The starting design is a nanobody (VHH) of 116 residues, modelled against an AlpA family transcriptional regulator from Azonexus. The target sequence may represent just one domain of that protein.

Target: MVNKEKVLAEEEKLVARQRAEARRAIVHQLLEQFSRLPNEAHVRLPVVMALYACSAATVWRNVKTGAVPVPRKFGSRVTAWNVGELRASLAA

Starting design: QVQLQESGGGLVQAGGSLRLSCVASGRTSGLTRMVWFRQAPGKERKFVAAIVGRMTNYAESVKGRFTISRDNAKNTVHLQMNSLKPEDTAVYYCHSLDLETLKEYWGKGTQVTVSS

Folding the sequences together gives this model.
């Protein structure tokens, strides 16, 4: 009988690698979209997370400290960041 | 076209400190994400710290001990490593991503060895 703990550990490593590859592809797509947008455009949280390579919680923490620009609200449910303001912040 | 050169590695006793530098040469844009990674023998390369604009981010294993900073005038990123542990032993790599062109660059790495 093959060691069940070793087999499960190897399966967990494979799944983790596949998930990491998928996340990298999504991040790359978001960065490509951002690079083509005009300064007047707005982007949502996933794009900001990709730009700063961080979690949503980290984005919000850094909005409070001023390291990430304050977003705008569009109606009651849509929060988005101005692309030009993000570019200025990224160049600081 | 961009080259990254790490320096500042070496052998240090546990509890000691080292300061790594990554100097970028060549033409760089102002929209650059800089990341330190490390790789222990036989293991995958792991995230250590990033600086993007004025925002910094750290792996949990190094929070409170490592500090990343950038000197834009010198095109240099630093990693101050305090309270070093044997677990921090690895080759440390500097990585650059240009957020406008999406081109990536890697340094050759610098060895950090922490003895007990």

Residues are numbered sequentially along each chain, not by an antibody convention. All structures and binding effects described here are computed, and none has been measured.

The binder meets a largely helical surface with all three CDR loops. In CDR1, Leu31 lies against the target's C-terminal end, while Arg33 hydrogen-bonds to the backbone of target Ala50 and rests on target Ala53. In CDR2, Val52 and Met55 share target Tyr52. In CDR3, Leu99 and Leu102 converge on target Leu31. The target's last residue, Ala92, contacts binder Arg54 and framework Asn72. Each mutant is made from the running best, initially this design, and compared with it.

## Mutant 1: N57D

Binder Asn57, in CDR2, only grazes target Ala53 and Cys54. The N57D complex is predicted to be about as tight as that of the running best. Asp57 finds no steady partner, although binder Arg54 gains a hydrogen bond to the backbone of target Gly66. In this pose the position seems too loosely engaged for charge to matter, and the replacement is not kept.

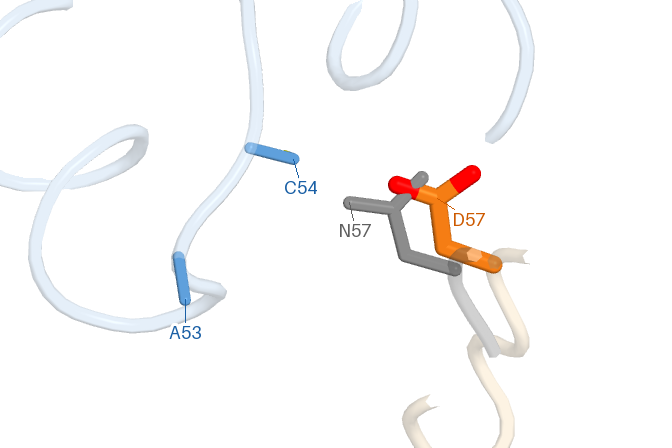
N57D beside target Ala53 and Cys54, with the old side chain in gray, the new one in orange and target residues in blue. Dashes in these pictures mark polar contacts in a single prediction; the text follows the consensus of the predictions, so the two can differ.

## Mutant 2: L31Y

Binder Leu31 packs against target Arg87, Leu90 and Ala91. After L31Y, predicted affinity is roughly maintained. Tyrosine retains the latter two contacts and loses Arg87, suggesting that this site tolerates an aromatic ring without rewarding it. Leucine stays.

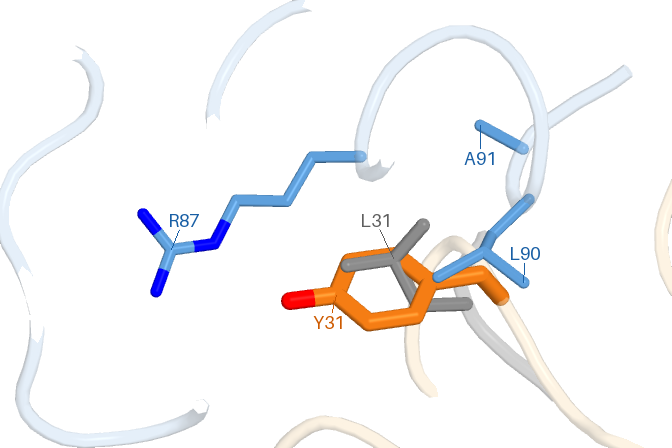
L31Y with target Arg87, Leu90 and Ala91.

## Mutant 3: V52I

Binder Val52 rests on target Tyr52. With V52I, the binder is expected to track the running best closely. Isoleucine meets the same tyrosine, while binder Arg33 loses its packing on target Ala53. The extra carbon apparently reaches nothing useful, and valine is retained.

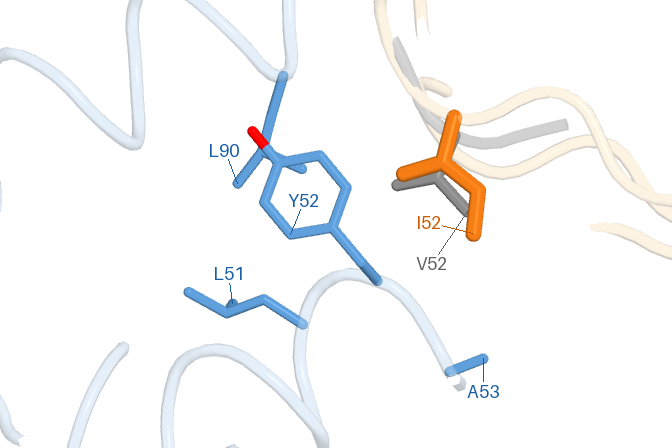
V52I with target Leu51, Tyr52, Ala53 and Leu90.

## Mutant 4: R33L

Binder Arg33 bonds to the backbone of target Ala50 and lies against target Ala53. In mutant R33L, predicted binding is greatly diminished. The complex cannot be modelled with confidence, so no new contacts can be assigned. Leucine lacks arginine's reach and side-chain hydrogen-bond donors, which probably removes an anchor. Arginine stays.

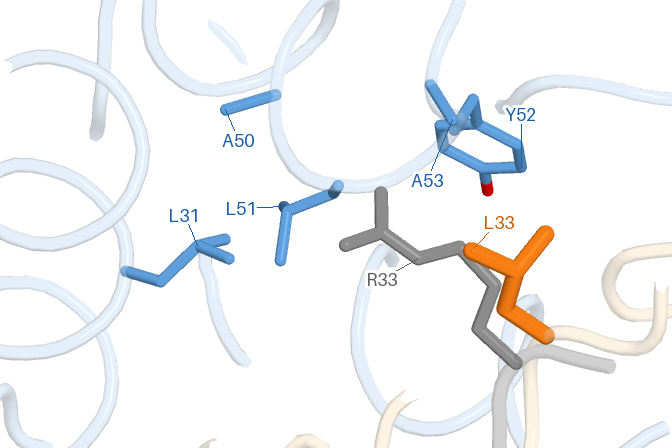
R33L with target Leu31, Ala50, Leu51, Tyr52 and Ala53.

## Mutant 5: G53A

Binder Gly53, in CDR2, makes only slight contact with target Ser89 and Leu90. The G53A form is predicted to grip the target more tightly, and becomes the running best.

The new methyl group packs on target Leu90, and the surrounding contacts shift. Binder Arg33 adds a hydrogen bond to the backbone of target Leu51, binder Asn57 bonds to target Thr58, and binder Met55 reaches target Ala67. Both contacts with target Ala92 disappear, as does that between binder Leu102 and target His28. Alanine plausibly fills a small gap while restricting a flexible backbone.

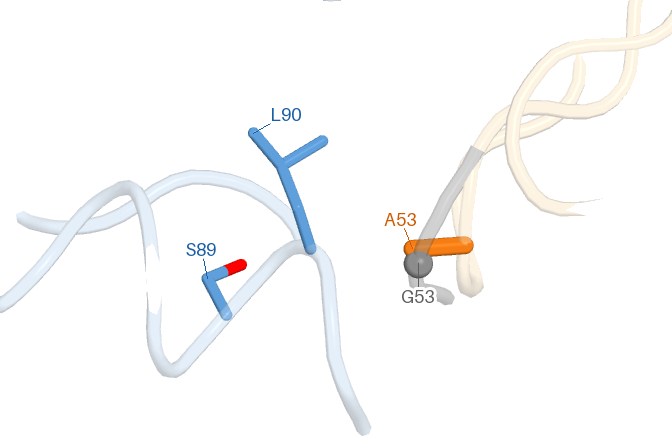
G53A with target Ser89 and Leu90.

## Mutant 6: M55V and L102V

Binder Met55 now touches target Tyr52, Cys54, Thr58, Asn62 and Ala67, while binder Leu102 touches target Leu31 and Glu32. The double mutant forms a tighter predicted complex than the running best, and both replacements are carried forward.

Val55 keeps target Tyr52, Asn62 and Ala67. Val102 keeps its predecessor's partners, packs on target His28 and bonds to it through its own backbone, while binder Glu104 loses a hydrogen bond to that histidine. Binder Thr32 gains one to the backbone of target Leu90. Shorter side chains may let the loops sit closer, but neither replacement can be credited alone.

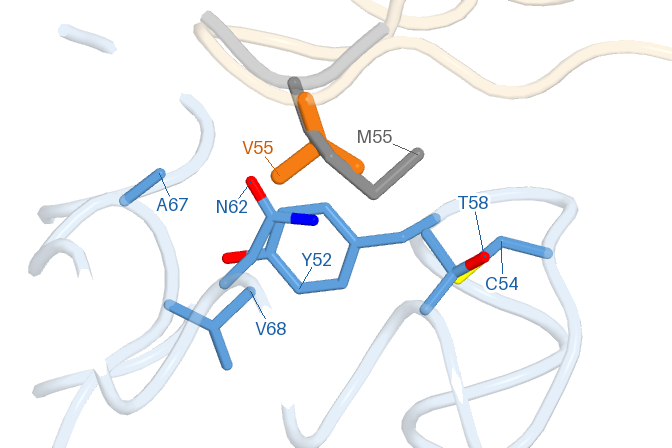
M55V with target Tyr52, Cys54, Thr58, Asn62, Ala67 and Val68.

## Mutant 7: A50P

Binder Ala50, at the start of CDR2, brushes target Ala53. Predicted affinity falls sharply with A50P. Proline packs on that alanine, and binder Leu31 gains contact with target Leu90 and Ala91. However, binder Thr32 loses its hold on target Leu90, and binder Arg33 its bond to target Leu51. Proline constrains the backbone and lacks an amide hydrogen, so it may distort the strand supporting the loop. It is discarded.

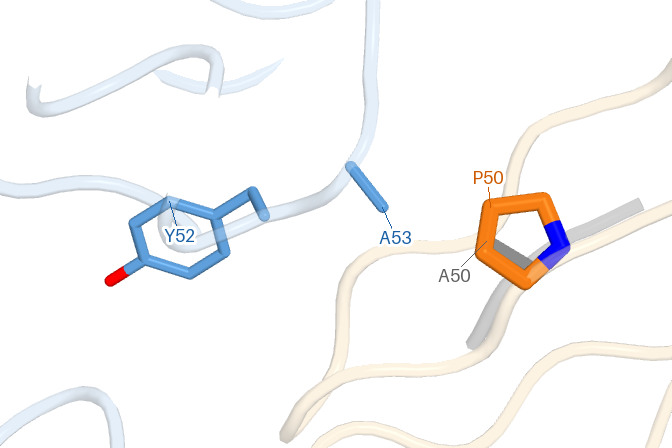
A50P with target Tyr52 and Ala53.

## Mutant 8: T32H and E104L

Binder Thr32, in CDR1, packs on target Leu90 and bonds to its backbone, and binder Glu104, in CDR3, lies against target His28. With both replacements, the binder is expected to underperform the running best, so neither is kept.

His32 preserves the hydrogen bond but packs on target Ala91 instead, and Leu104 still meets target His28. Binder Arg33, Phe37 and Glu44 gain contacts with target Leu31, Arg24 and Ala20, respectively. These changes do not explain the decline, which could stem from either replacement.

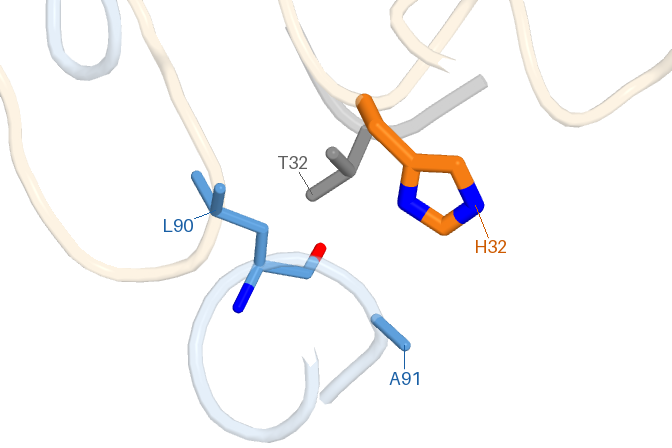
T32H with target Leu90 and Ala91.

## Mutant 9: N57D

N57D returns in a different background, where binder Asn57 packs on target Cys54 and hydrogen-bonds to target Thr58 and the backbone of target Ala53. Predicted binding is enhanced, and this mutant becomes the running best.

Asp57 packs on target Cys54 and Thr58, keeps the bond to Thr58, and exchanges the Ala53 backbone bond for one to Ser55. Binder Glu44 and Ala50 gain packing on target Ala20 and Ala53, respectively, while binder Thr32 loses its packing on target Leu90. A carboxylate is a good acceptor for backbone amides and hydroxyls. Aspartate probably helps now, unlike in mutant 1, because the intervening replacements have brought it within reach of such donors.

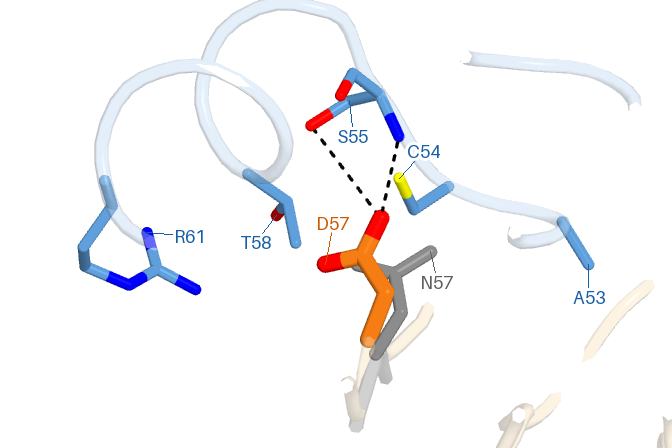
N57D with target Ala53, Cys54, Ser55, Thr58 and Arg61.

## Mutant 10: V55F

Binder Val55 sits among target Tyr52, Asn62 and Ala67. The V55F form has a much weaker predicted grip. Phenylalanine trades target Ala67 for Val68, and binder Lys63 comes close to the like-charged target Arg61. The ring is probably too bulky for the site and shifts the binder unfavorably. Valine stays.

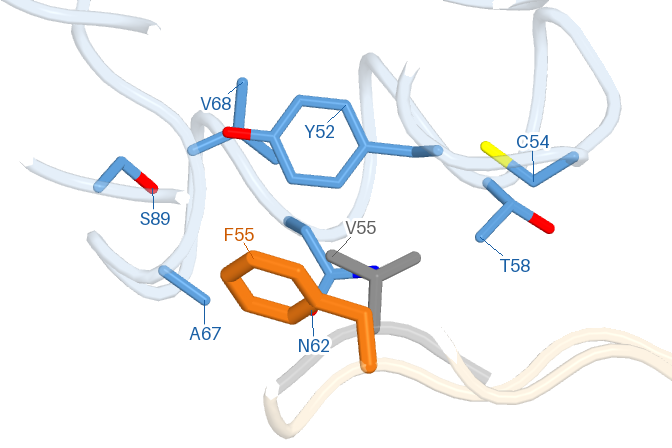
V55F with target Tyr52, Cys54, Thr58, Asn62, Ala67, Val68 and Ser89.

## Mutant 11: V102I

Binder Val102 packs on target His28, Leu31 and Glu32, with a backbone bond to the histidine. The V102I complex is computed to be about as tight as that of the running best. Isoleucine preserves all of this and also reaches target Ser35. Either β-branched residue seems to suit the helix face, and valine is retained.

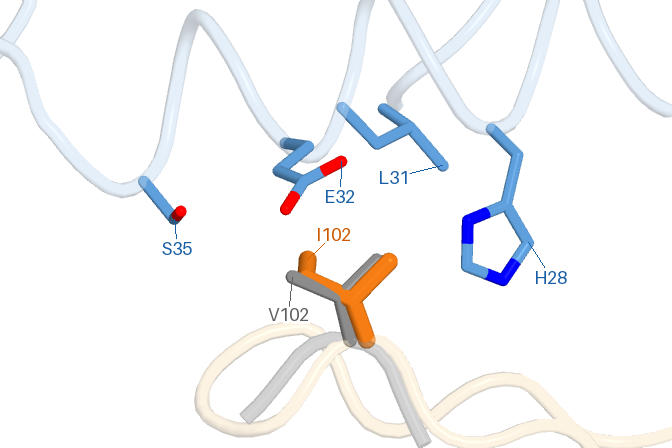
V102I with target His28, Leu31, Glu32 and Ser35.

## Mutant 12: V55K

The partners of binder Val55 remain target Tyr52, Asn62 and Ala67. Following V55K, predicted affinity decreases greatly. Lysine gains a bond to the backbone of target Ala67 but loses target Asn62. One hydrogen bond probably cannot repay the cost of confining a long, charged side chain here, and the replacement is dropped.

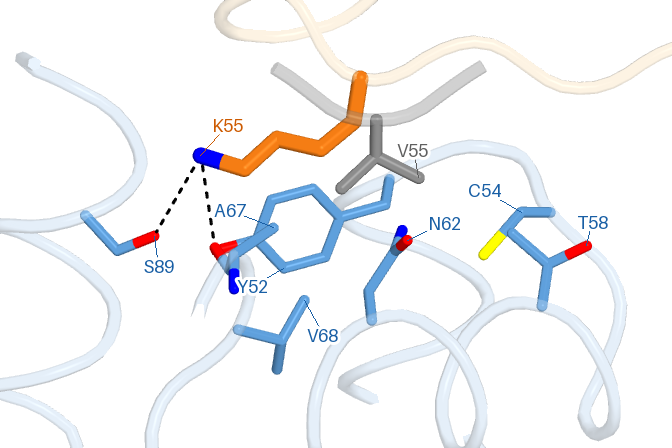
V55K with target Tyr52, Cys54, Thr58, Asn62, Ala67, Val68 and Ser89.

## Mutant 13: R33K

Binder Arg33 bonds to the backbones of target Ala50 and Leu51 and packs on target Ala53. Carrying R33K, the binder is expected to fall far short of the running best. Lysine keeps only the Ala50 bond, and binder Glu44 and Ala50 lose their packing on target Ala20 and Ala53. Positive charge alone appears insufficient: arginine's broad guanidinium group can bridge neighboring carbonyls more readily than lysine's amine. Arginine stays.

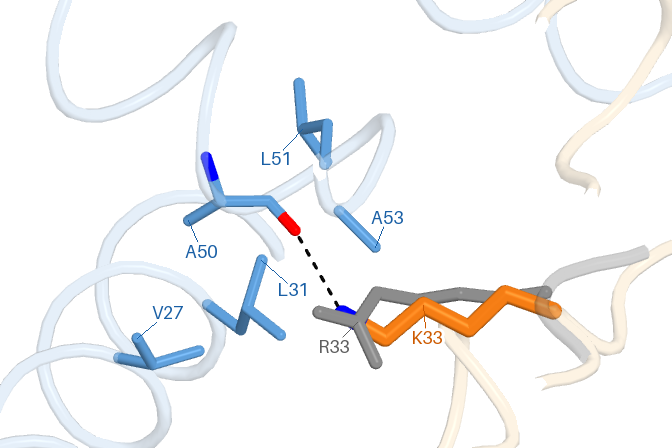
R33K with target Val27, Leu31, Ala50, Leu51 and Ala53.

## Mutant 14: D57R

Binder Asp57 engages target Cys54, Ser55 and Thr58. In mutant D57R, predicted binding is severely diminished. Arginine retains only the Cys54 packing, and binder Arg33 loses its bond to target Leu51. Binder Glu44 leaves target Ala16 and Ala20 and forms a salt bridge with target Arg17. A long, positive donor seems ill suited to a site that accommodates a short acceptor, and aspartate stays.

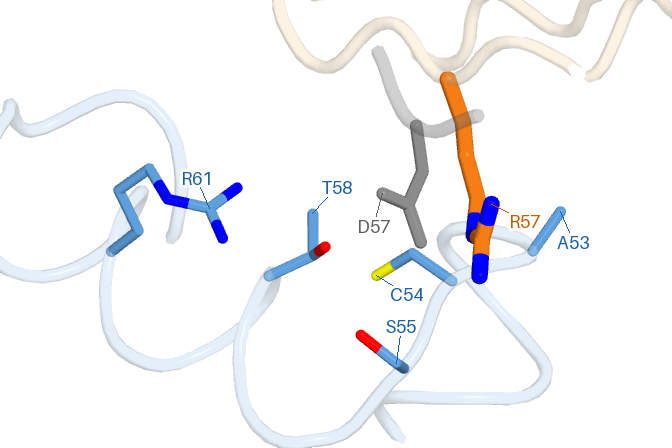
D57R with target Ala53, Cys54, Ser55, Thr58 and Arg61.

## Mutant 15: R33K and R54Q

Binder Arg33 contacts target Ala50, Leu51 and Ala53, while binder Arg54 bonds to the backbone of target Gly66 and packs on target Ala67. The doubly replaced form is predicted to grip far less tightly, and is not kept.

Lys33 again misses target Leu51, Gln54 has no steady partner, and binder Glu44, Ala50 and Glu104 each lose a packing contact. Since R33K alone causes a large predicted loss, the effect of R54Q remains uncertain.

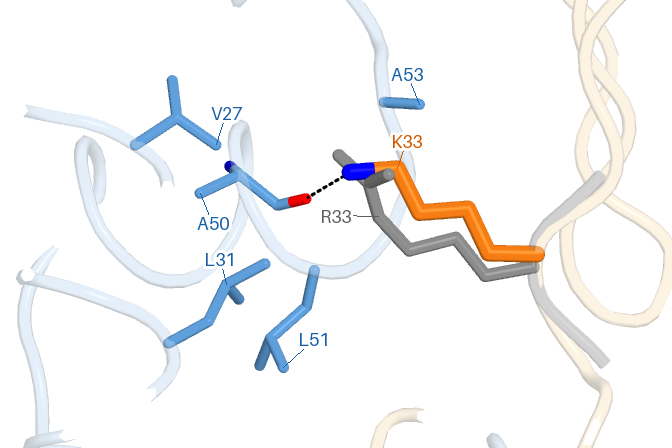
R33K, from the double mutant, with target Val27, Leu31, Ala50, Leu51 and Ala53.

## Mutant 16: V55Q

Binder Val55, against target Tyr52, Asn62 and Ala67, is next replaced by glutamine. The predicted complex is less tight than that of the running best. Gln55 keeps all three partners and adds a bond to the backbone of target Ala67, so the contacts alone do not explain the loss. Together with phenylalanine and lysine, it suggests a preference for a compact, nonpolar residue. Valine stays.

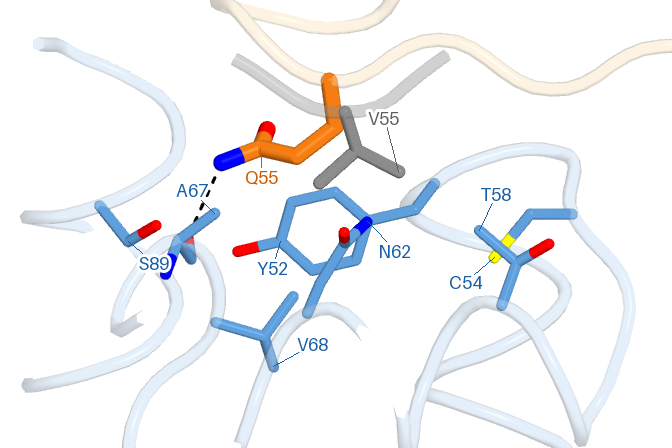
V55Q with target Tyr52, Cys54, Thr58, Asn62, Ala67, Val68 and Ser89.

## Mutant 17: T32A

Binder Thr32 hydrogen-bonds to the backbone of target Leu90. With T32A, predicted affinity is largely maintained. Alanine makes only glancing contact with that leucine, and binder Val55 loses target Ala67. The threonine's bond therefore seems dispensable, though the running best is unchanged.

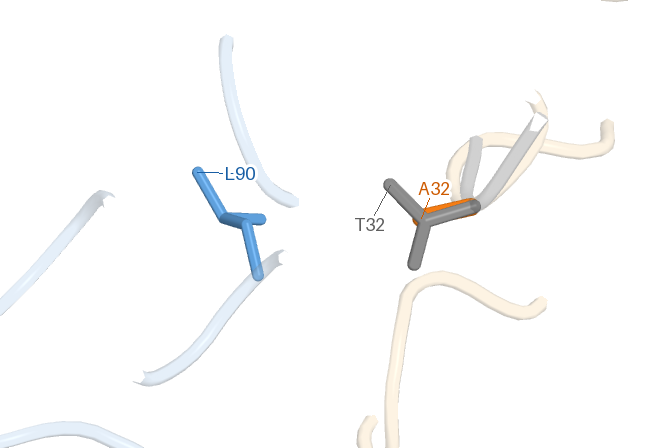
T32A with target Leu90.

## Mutant 18: E100P

Binder Glu100, in CDR3, scarcely reaches target Ser35. With E100P, the binder is expected to stay level with the running best. Proline is equally peripheral, and the loop apparently tolerates its rigidity. The replacement is not adopted.

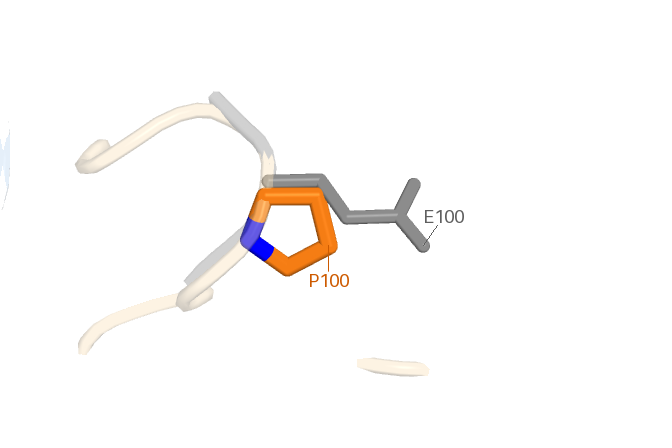
E100P, with no target residue close enough to be drawn.

## The resulting design

The best design overall is mutant 9, carrying G53A, M55V, N57D and L102V. It is predicted to bind far better than the starting design, and its interface is modelled with confidence.

Final design: QVQLQESGGGLVQAGGSLRLSCVASGRTSGLTRMVWFRQAPGKERKFVAAIVARVTDYAESVKGRFTISRDNAKNTVHLQMNSLKPEDTAVYYCHSLDLETVKEYWGKGTQVTVSS

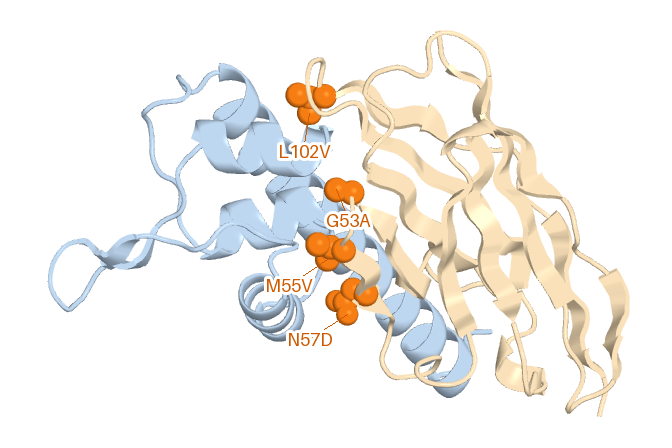
The whole final complex, with the target in pale blue, the binder in pale orange and side chains that differ from the start as orange spheres.

## What the target wants from a binder

The predictions favor precise hydrogen bonding around the target's Ala50 to Thr58 segment. Binder position 33 needs arginine, bridging the backbones of target Ala50 and Leu51. Position 57 does best with aspartate directed at target Ser55 and Thr58, provided the loop is seated closely enough.

Around these anchors, the predictions favor modest nonpolar side chains: alanine at binder position 53 against target Leu90, valine at 55 among target Tyr52, Asn62 and Ala67, and valine or isoleucine at 102 against target His28, Leu31 and Glu32. Binder Val52 on target Tyr52, and binder Leu97 and Leu99 on target Leu31, extend this packing. Binder positions 31, 32, 52 and 100 each tolerate a replacement without predicted gain.

The predictions disfavor leucine or lysine at binder position 33, proline at 50, arginine at 57, and phenylalanine, lysine or glutamine at 55, as well as T32H combined with E104L. An added contact is no assurance of tighter predicted binding on this surface, where the size and geometry of the side chain appear to matter more.